Q: The target is large ribosomal subunit protein uL24 from Bacillota.

Target sequence: MKIKRDDTVIVISGDDKGTKGKVIATSPEENKVIVSGVHVVNKHTKARKEGDQAGIIKVEGAIYADKVLLYCDNCKKGVRTAYSIENGKKTRVCAKCRKKI

Starting binder: GKWEVDSENPEIREKFRERAEEIRELAKKKGISPEELLKEFASDPDASPVQLMILGFYLAEAMPEELREKIIKAIEENADDPEKVKDAIKRILQ

Predicted complex (target, then binder):
Amino acid sequence: MKIKRDDTVIVISGDDKGTKGKVIATSPEENKVIVSGVHVVNKHTKARKEGDQAGIIKVEGAIYADKVLLYCDNCKKGVRTAYSIENGKKTRVCAKCRKKI
Amino acid sequence: GKWEVDSENPEIREKFRERAEEIRELAKKKGISPEELLKEFASDPDASPVQLMILGFYLAEAMPEELREKIIKAIEENADDPEKVKDAIKRILQ
């Protein structure tokens, strides 16, 4: 899976298309990620007794990793990844501008 | 499958804290602690395990550090078995 925790990604399909966010969790086996501010659902709390109020908590759900691209700050868009080799060491770069991402 | 979270990464923890602040204000309005709120969600039989995991990271940022560490450890150790995550959180929070 190309997407790593702490990556900034942009959603390329679905209801959250165009949303940029930080990857907070990954599941490589399921090819899924959780992205801050993406697939946000409302969880309602209970009103338990007189004077208690129900409230809403926002929490992210998982999305498939193929619904996002890595976001390149230099290009200002989602990009494909490439690799640059320096001294035998592989570094992930933007396929368009070749900056490290 | 197993979920991987870099729970000690400062930039990721900052995202947890931003959401934790919103949740702390709600808990204050309800007159309950963040611990009680997480226990409520962990006790919900319909709770999504993935959502509970994420709520756990958020709410743990609003807890004392010792309790936060117990919650994070419980989530990470049980990340591939949703019912174990629920049970571990409930046991810690009683």
């Amino acid at each position: 899976m190309k997407i790593k925790r702490d990556d900034t990604v942009i959603v390329i399909s679905g209801d959250d298309k165009g949303t940029k966010g930080k990857v907070i969790a990954t599941s490589p086996e399921e090819n899924k990620v959780i992205v801050s501010g993406v697939h946000v659902v409302n969880k309602h709390t209970k009103a338990r007794k007189e004077g208690d109020q129900a409230g809403i908590i926002k929490v992210e759900g998982a999305i498939y990793a193929d619904k996002v691209l890595l976001y390149c700050d230099n290009c200002k868009k989602g990009v494909r990844t490439a690799y640059s080799i320096e001294n035998g060491k592989k570094t992930r770069v933007c396929a368009k501008c070749r900056k490290k991402i | 499958g197993k979920w991987e979270v870099d729970s000690e990464n400062p930039e990721i923890r900052e995202k947890f804290r931003e959401r934790a602040e919103e949740i702390r204000e709600l808990a204050k309005k309800k007159g309950i602690s963040p611990e009680e709120l997480l226990k409520e969600f962990a006790s919900d039989p319909d709770a999504s395990p993935v959502q509970l995991m994420i709520l756990g990271f958020y709410l743990a940022e609003a807890m004392p550090e010792e309790l936060r560490e117990k919650i994070i450890k419980a989530i990470e150790e049980n990340a591939d078995d949703p019912e174990k995550v629920k049970d571990a959180i409930k046991r810690i929070l009683q």

A: All structures here, and the effect of every swap, are computed predictions rather than measurements.

Q: Going by the predictions, is E11P/K15D something I'd regret ordering?

A: Probably; predicted binding gets far worse. The binder's Glu11 and Lys15, both in helix 1, lie against the target's Lys22, with Glu11 forming a salt bridge. Neither replacement keeps a steady contact. Losing the charge pair may matter, and proline can disturb a helix, but the two swaps can't be judged separately. The starting design remains the template.

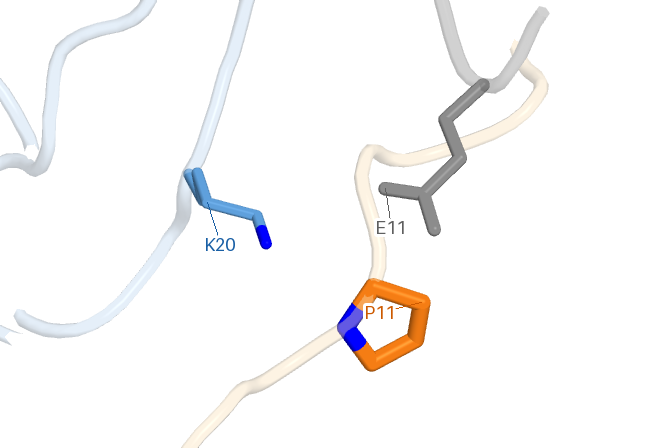
E11P near target Lys20, with the old binder laid onto the new pose, the old side chain in gray, the new in orange and the target in blue. The close-ups each come from a single predicted structure, whose polar contacts are dashed; the description keeps to bonds found in a majority of the models.

Q: Does V5P/D6S compromise recognition of the target?

A: No, predicted recognition improves. In the binder's opening loop, Val5 rests on target Ala25 and Asp6 on target Arg5. After the swaps, Pro5 makes a backbone hydrogen bond to that arginine, while Ser6 hydrogen-bonds to the target's Asp6 and pairs backbones with its Ile24. Proline may stiffen the loop, and serine should suit an acidic neighbor better than aspartate does. This mutant becomes the template.

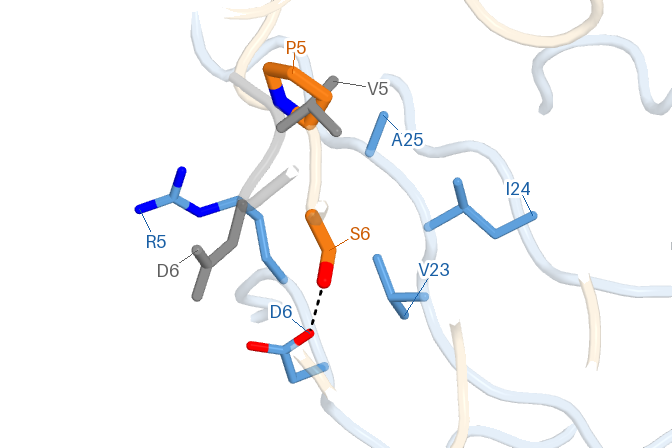
V5P and D6S beside target Arg5, Asp6, Ile24 and Ala25.

Q: Tighter or looser binding after P5E/L37A/V50Q?

A: Far looser, by prediction. In the template, Pro5 bonds to target Arg5, Leu37 in helix 2 leans on target Ile57, and Val50 in helix 3 grazes target Ile34. The mutant can't be placed reliably on the target, so its contacts are unknown and no single swap can be blamed.

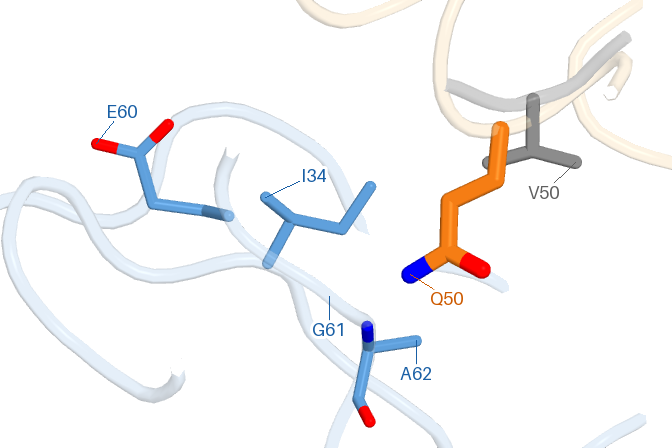
V50Q with target Ile34, Glu60, Gly61 and Ala62.

Q: Would I regret ordering Q51E/L52I/Y58Q, binding-wise?

A: No, it improves predicted binding. All three sit in helix 3. Binder Gln51 hydrogen-bonds to target Lys43, and Glu51 turns that into a salt bridge. Binder Tyr58 touches target Val59 and bonds to target Glu60, whereas Gln58 bonds to the backbone of target Lys58. Position 52 has no steady contact either way. The new charge pair is a plausible contributor, and all three swaps join the template.

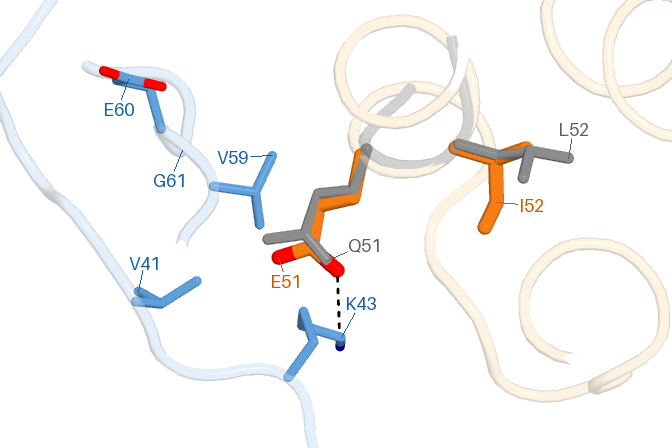
Q51E and L52I with target Val41, Lys43, Val59 and Glu60.

Q: Does recognition suffer with K30H/Q58D?

A: Yes, modelled recognition is badly compromised. Binder Lys30, in helix 1, bonds to the backbone of target Lys46 and forms a salt bridge with target Asp52; histidine only brushes that region. Binder Asp58 loses glutamine's hydrogen bond and brings a negative charge close to target Glu60, so repulsion may contribute.

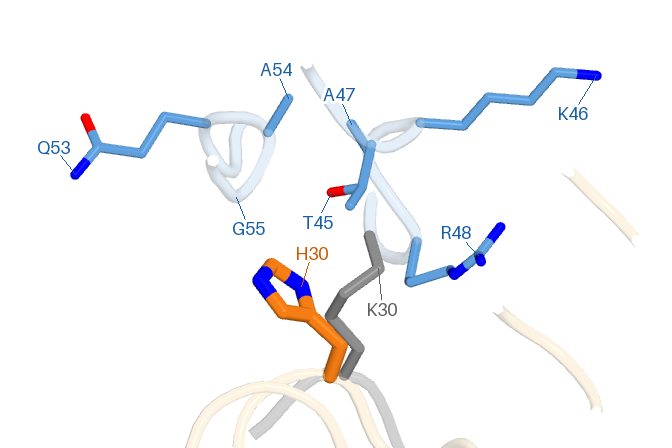
K30H among target Thr45, Lys46, Arg48 and Gln53.

Q: Is binding tighter or looser with K2R/S6K/E11W?

A: Looser, the prediction says. Binder Arg2 keeps the backbone bonds to target Ser27 and Glu29. Binder Lys6 still pairs backbones with target Ile24 but lacks serine's hydrogen bond to target Asp6. Binder Trp11 lies against target Lys22 without glutamate's salt bridge. Those two missing polar contacts are the likely cost.

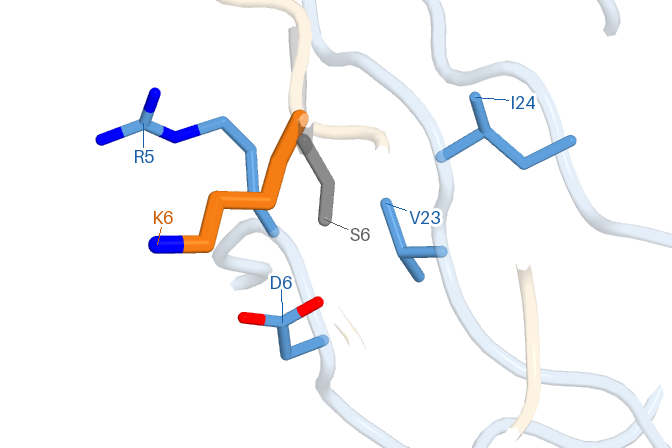
S6K beside target Arg5, Asp6, Val23 and Ile24.

Q: Is P5N/F41Y/L55Y an order I'd regret?

A: Probably; computed binding is much worse. Binder Asn5 loses proline's bond to target Arg5, and neighboring loop contacts with target Pro28 and Glu29 disappear. In helix 2, Tyr41 gives up phenylalanine's contact with target Lys43 and bonds to the backbone of target Thr45. In helix 3, Tyr55 reaches target Ile57 as well as Val59. A slacker loop or crowding by the tyrosines could outweigh the added contacts.

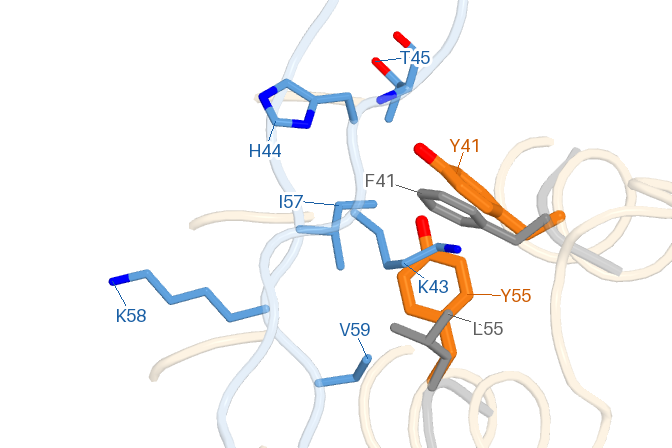
F41Y and L55Y with target Lys43, Thr45, Ile57 and Val59.

Q: Does S6N/R19K compromise recognition?

A: Yes, predicted recognition declines. Binder Asn6 keeps both of serine's hydrogen bonds, to target Asp6 and Ile24. In helix 1, however, Arg19 forms a salt bridge with target Glu60, while Lys19 merely skims target Lys58. Lysine's shorter reach may be the problem, though a cost from the bulkier asparagine can't be excluded.

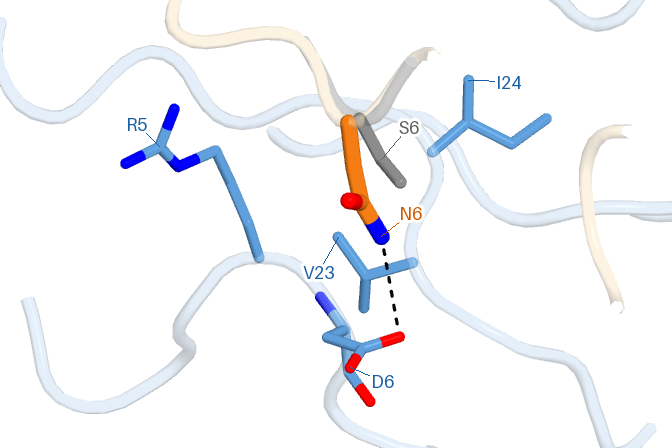
S6N beside target Arg5, Asp6, Val23 and Ile24.

Q: Tighter or looser after E36M/Q58R?

A: Neither, really, as modelled. Binder Arg58 keeps the bond to the backbone of target Lys58 and gains a salt bridge with target Glu60, but binder Arg19 loses its own bridge to that glutamate. One arginine seems simply to replace the other. In helix 2, Glu36 hardly reaches target Arg48, and Met36 makes no steady contact. The template stays as it is.

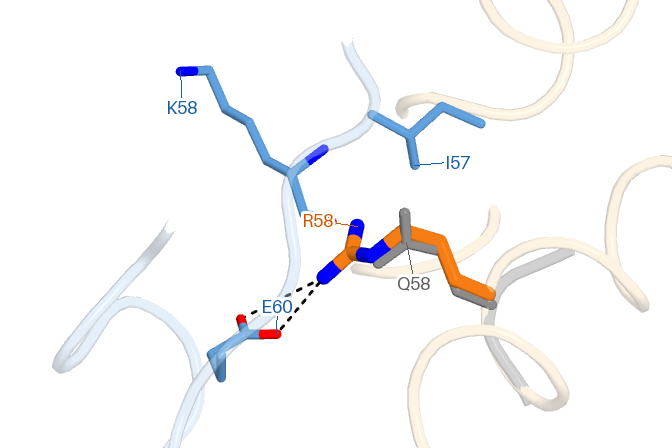
Q58R with target Ile57, Lys58 and Glu60.

Q: Would ordering P5R/E11F be cause for regret?

A: Probably; expected binding falls sharply. Binder Arg5 rests on target Ala25 without proline's bond to target Arg5, and the loop again loses contact with target Pro28 and Glu29. Binder Phe11 touches target Lys22 but can't pair with its charge. Both changes echo earlier mutants, suggesting that proline and glutamate suit these sites, although neither is tested alone.

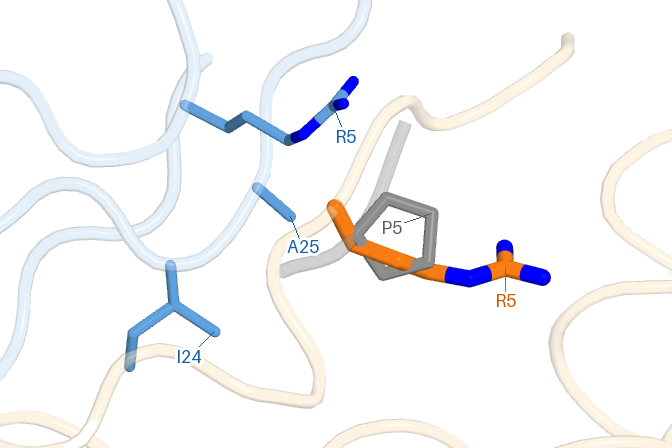
Binder P5R beside target Arg5, Ile24 and Ala25.

Q: Is recognition compromised by P5V/I23V/Q58Y?

A: Yes, it is predicted to be worse. Binder Val5 keeps the bond to target Arg5, and Val23 in helix 1 still touches target Ile57. Binder Tyr58 trades glutamine's bond for contacts with target Val59 and Glu60, while binder Lys2 loses its bond to target Glu29. The contacts don't clearly explain the drop, but two of these swaps restore starting residues, which fits the earlier gains on replacing them.

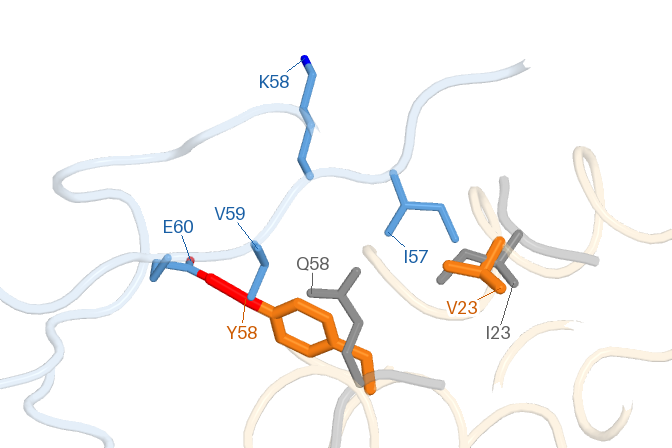
Q58Y and I23V with target Ile57, Lys58, Val59 and Glu60.

Q: Does I23L/E36Y make binding tighter or looser?

A: Neither, by prediction. Binder Leu23 meets target Ile57 as isoleucine does, and Tyr36, like glutamate, only grazes target Arg48. Binder Leu37 loses contact with target Thr45 and Ile57, while binder Leu55 picks up the latter. This looks like an even exchange of hydrophobic packing, and the template is unchanged.

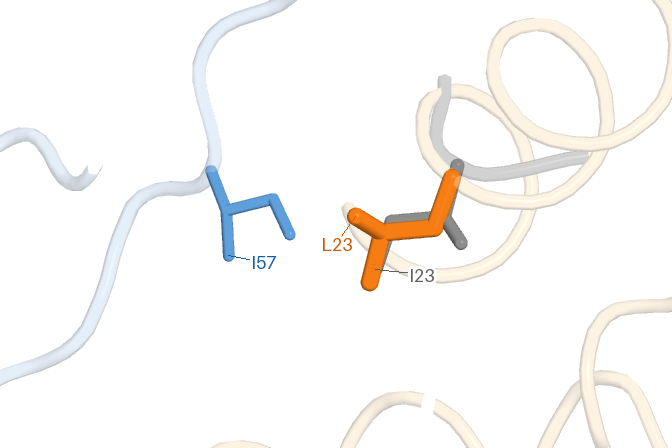
I23L next to target Ile57.

Q: Binding-wise, would I regret L26R/K30E?

A: Not really; predicted binding is about the same. In helix 1, Leu26 sits against target Gly55 and Ile57, whereas Arg26 scarcely touches the target. Binder Glu30 loses lysine's bonds to target Lys46 and Asp52. The contacts don't explain why this costs so little, but it hints that Asp58 is the larger problem in K30H/Q58D. Neither swap is carried forward.

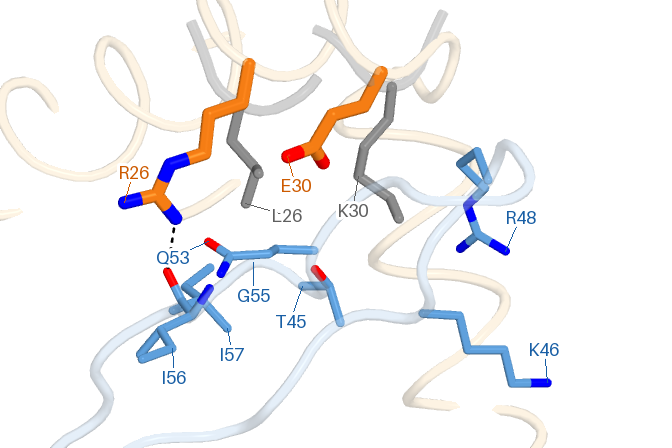
K30E and L26R with target Lys46, Arg48, Gln53, Gly55 and Ile57.

Q: Does W3M/K30A impair recognition of the target?

A: Yes, severely, in the prediction. Binder Trp3 spreads across the target's Ala25, Thr26, Ser27, Lys32, Val33, Ile34 and Ala62, and Met3 holds none of them steadily. The pose shifts, and the loop's backbone bonds to target Thr26, Ser27 and Glu29 vanish. Binder Ala30 retains only glancing contacts. Since the previous mutant tolerates losing Lys30, the broad tryptophan ring is probably the missing anchor.

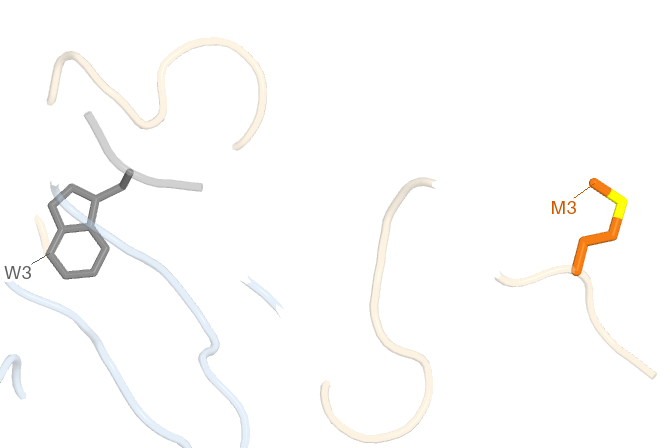
W3M, with the old binder laid onto the new pose.

Q: Tighter or looser binding with S6A/L26E?

A: Predicted to be far looser. No dependable pose emerges, so only the old contacts offer clues. Alanine lacks the hydroxyl that lets binder Ser6 bond to target Asp6, and glutamate puts a charge where binder Leu26 meets target Gly55 and Ile57. Arginine is tolerated there alongside K30E, so losing leucine alone seems an insufficient explanation.

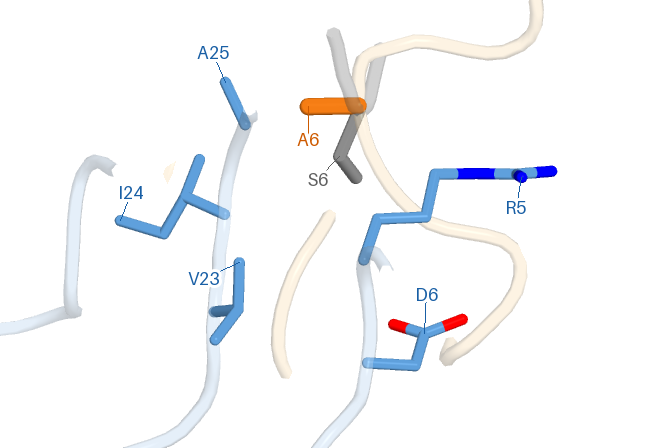
S6A with target Arg5, Asp6, Ile24 and Ala25.

Q: Is K2A/F57L something I'd regret ordering?

A: No, computed binding improves. Binder Ala2 keeps the bonds to target Ser27 and Glu29, which use its backbone and need no lysine. In helix 3, Phe57 has no steady target contact, and Leu57 just brushes target Ile24. These small changes don't account for the gain. Both swaps enter the template.

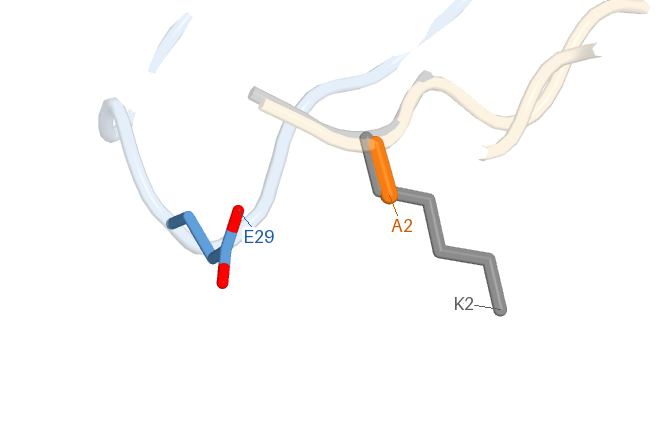
K2A beside target Glu29.

Q: Which design comes out best overall?

A: The one carrying K2A/V5P/D6S/Q51E/L52I/F57L/Y58Q. It is predicted to bind far better than the start, with a confidently modelled interface.

Its sequence: GAWEPSSENPEIREKFRERAEEIRELAKKKGISPEELLKEFASDPDASPVEIMILGLQLAEAMPEELREKIIKAIEENADDPEKVKDAIKRILQ

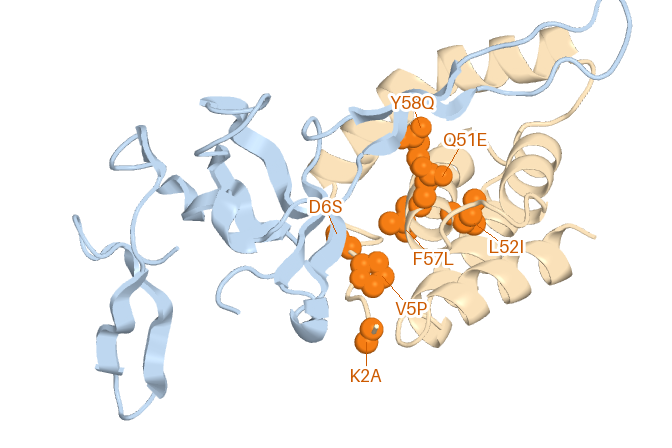
The final complex, with the target in pale blue, the binder in pale orange and side chains that differ from the start as orange spheres.

Q: So what does this target want from a binder?

A: The predictions favor an opening loop held to the target by backbone hydrogen bonds. Within it, Trp3 supplies a broad aromatic anchor, Pro5 probably adds rigidity, and Ser6 offers a small polar partner for target Asp6. Alanine suffices at position 2.

Along the helices, they favor complementary charges: binder Glu11 with target Lys22, binder Arg19 with target Glu60, and binder Glu51 with target Lys43. Glutamine or arginine at binder position 58 can bond to the target's backbone. Hydrophobic side chains complete the modelled interface, with binder Ile12 and Phe16 on target Ile24, binder Phe41 on target Ile57, and binder Ile54 and Leu55 on target Val59. Binder positions 23 and 36 appear more forgiving.

Because every mutant combines swaps, these preferences are inferences. With that caveat, the predictions favor avoiding a smaller residue in place of the binder's Trp3, replacements for its Pro5 or Ser6, loss of the negative charge at position 11, and an acid at position 58 facing target Glu60.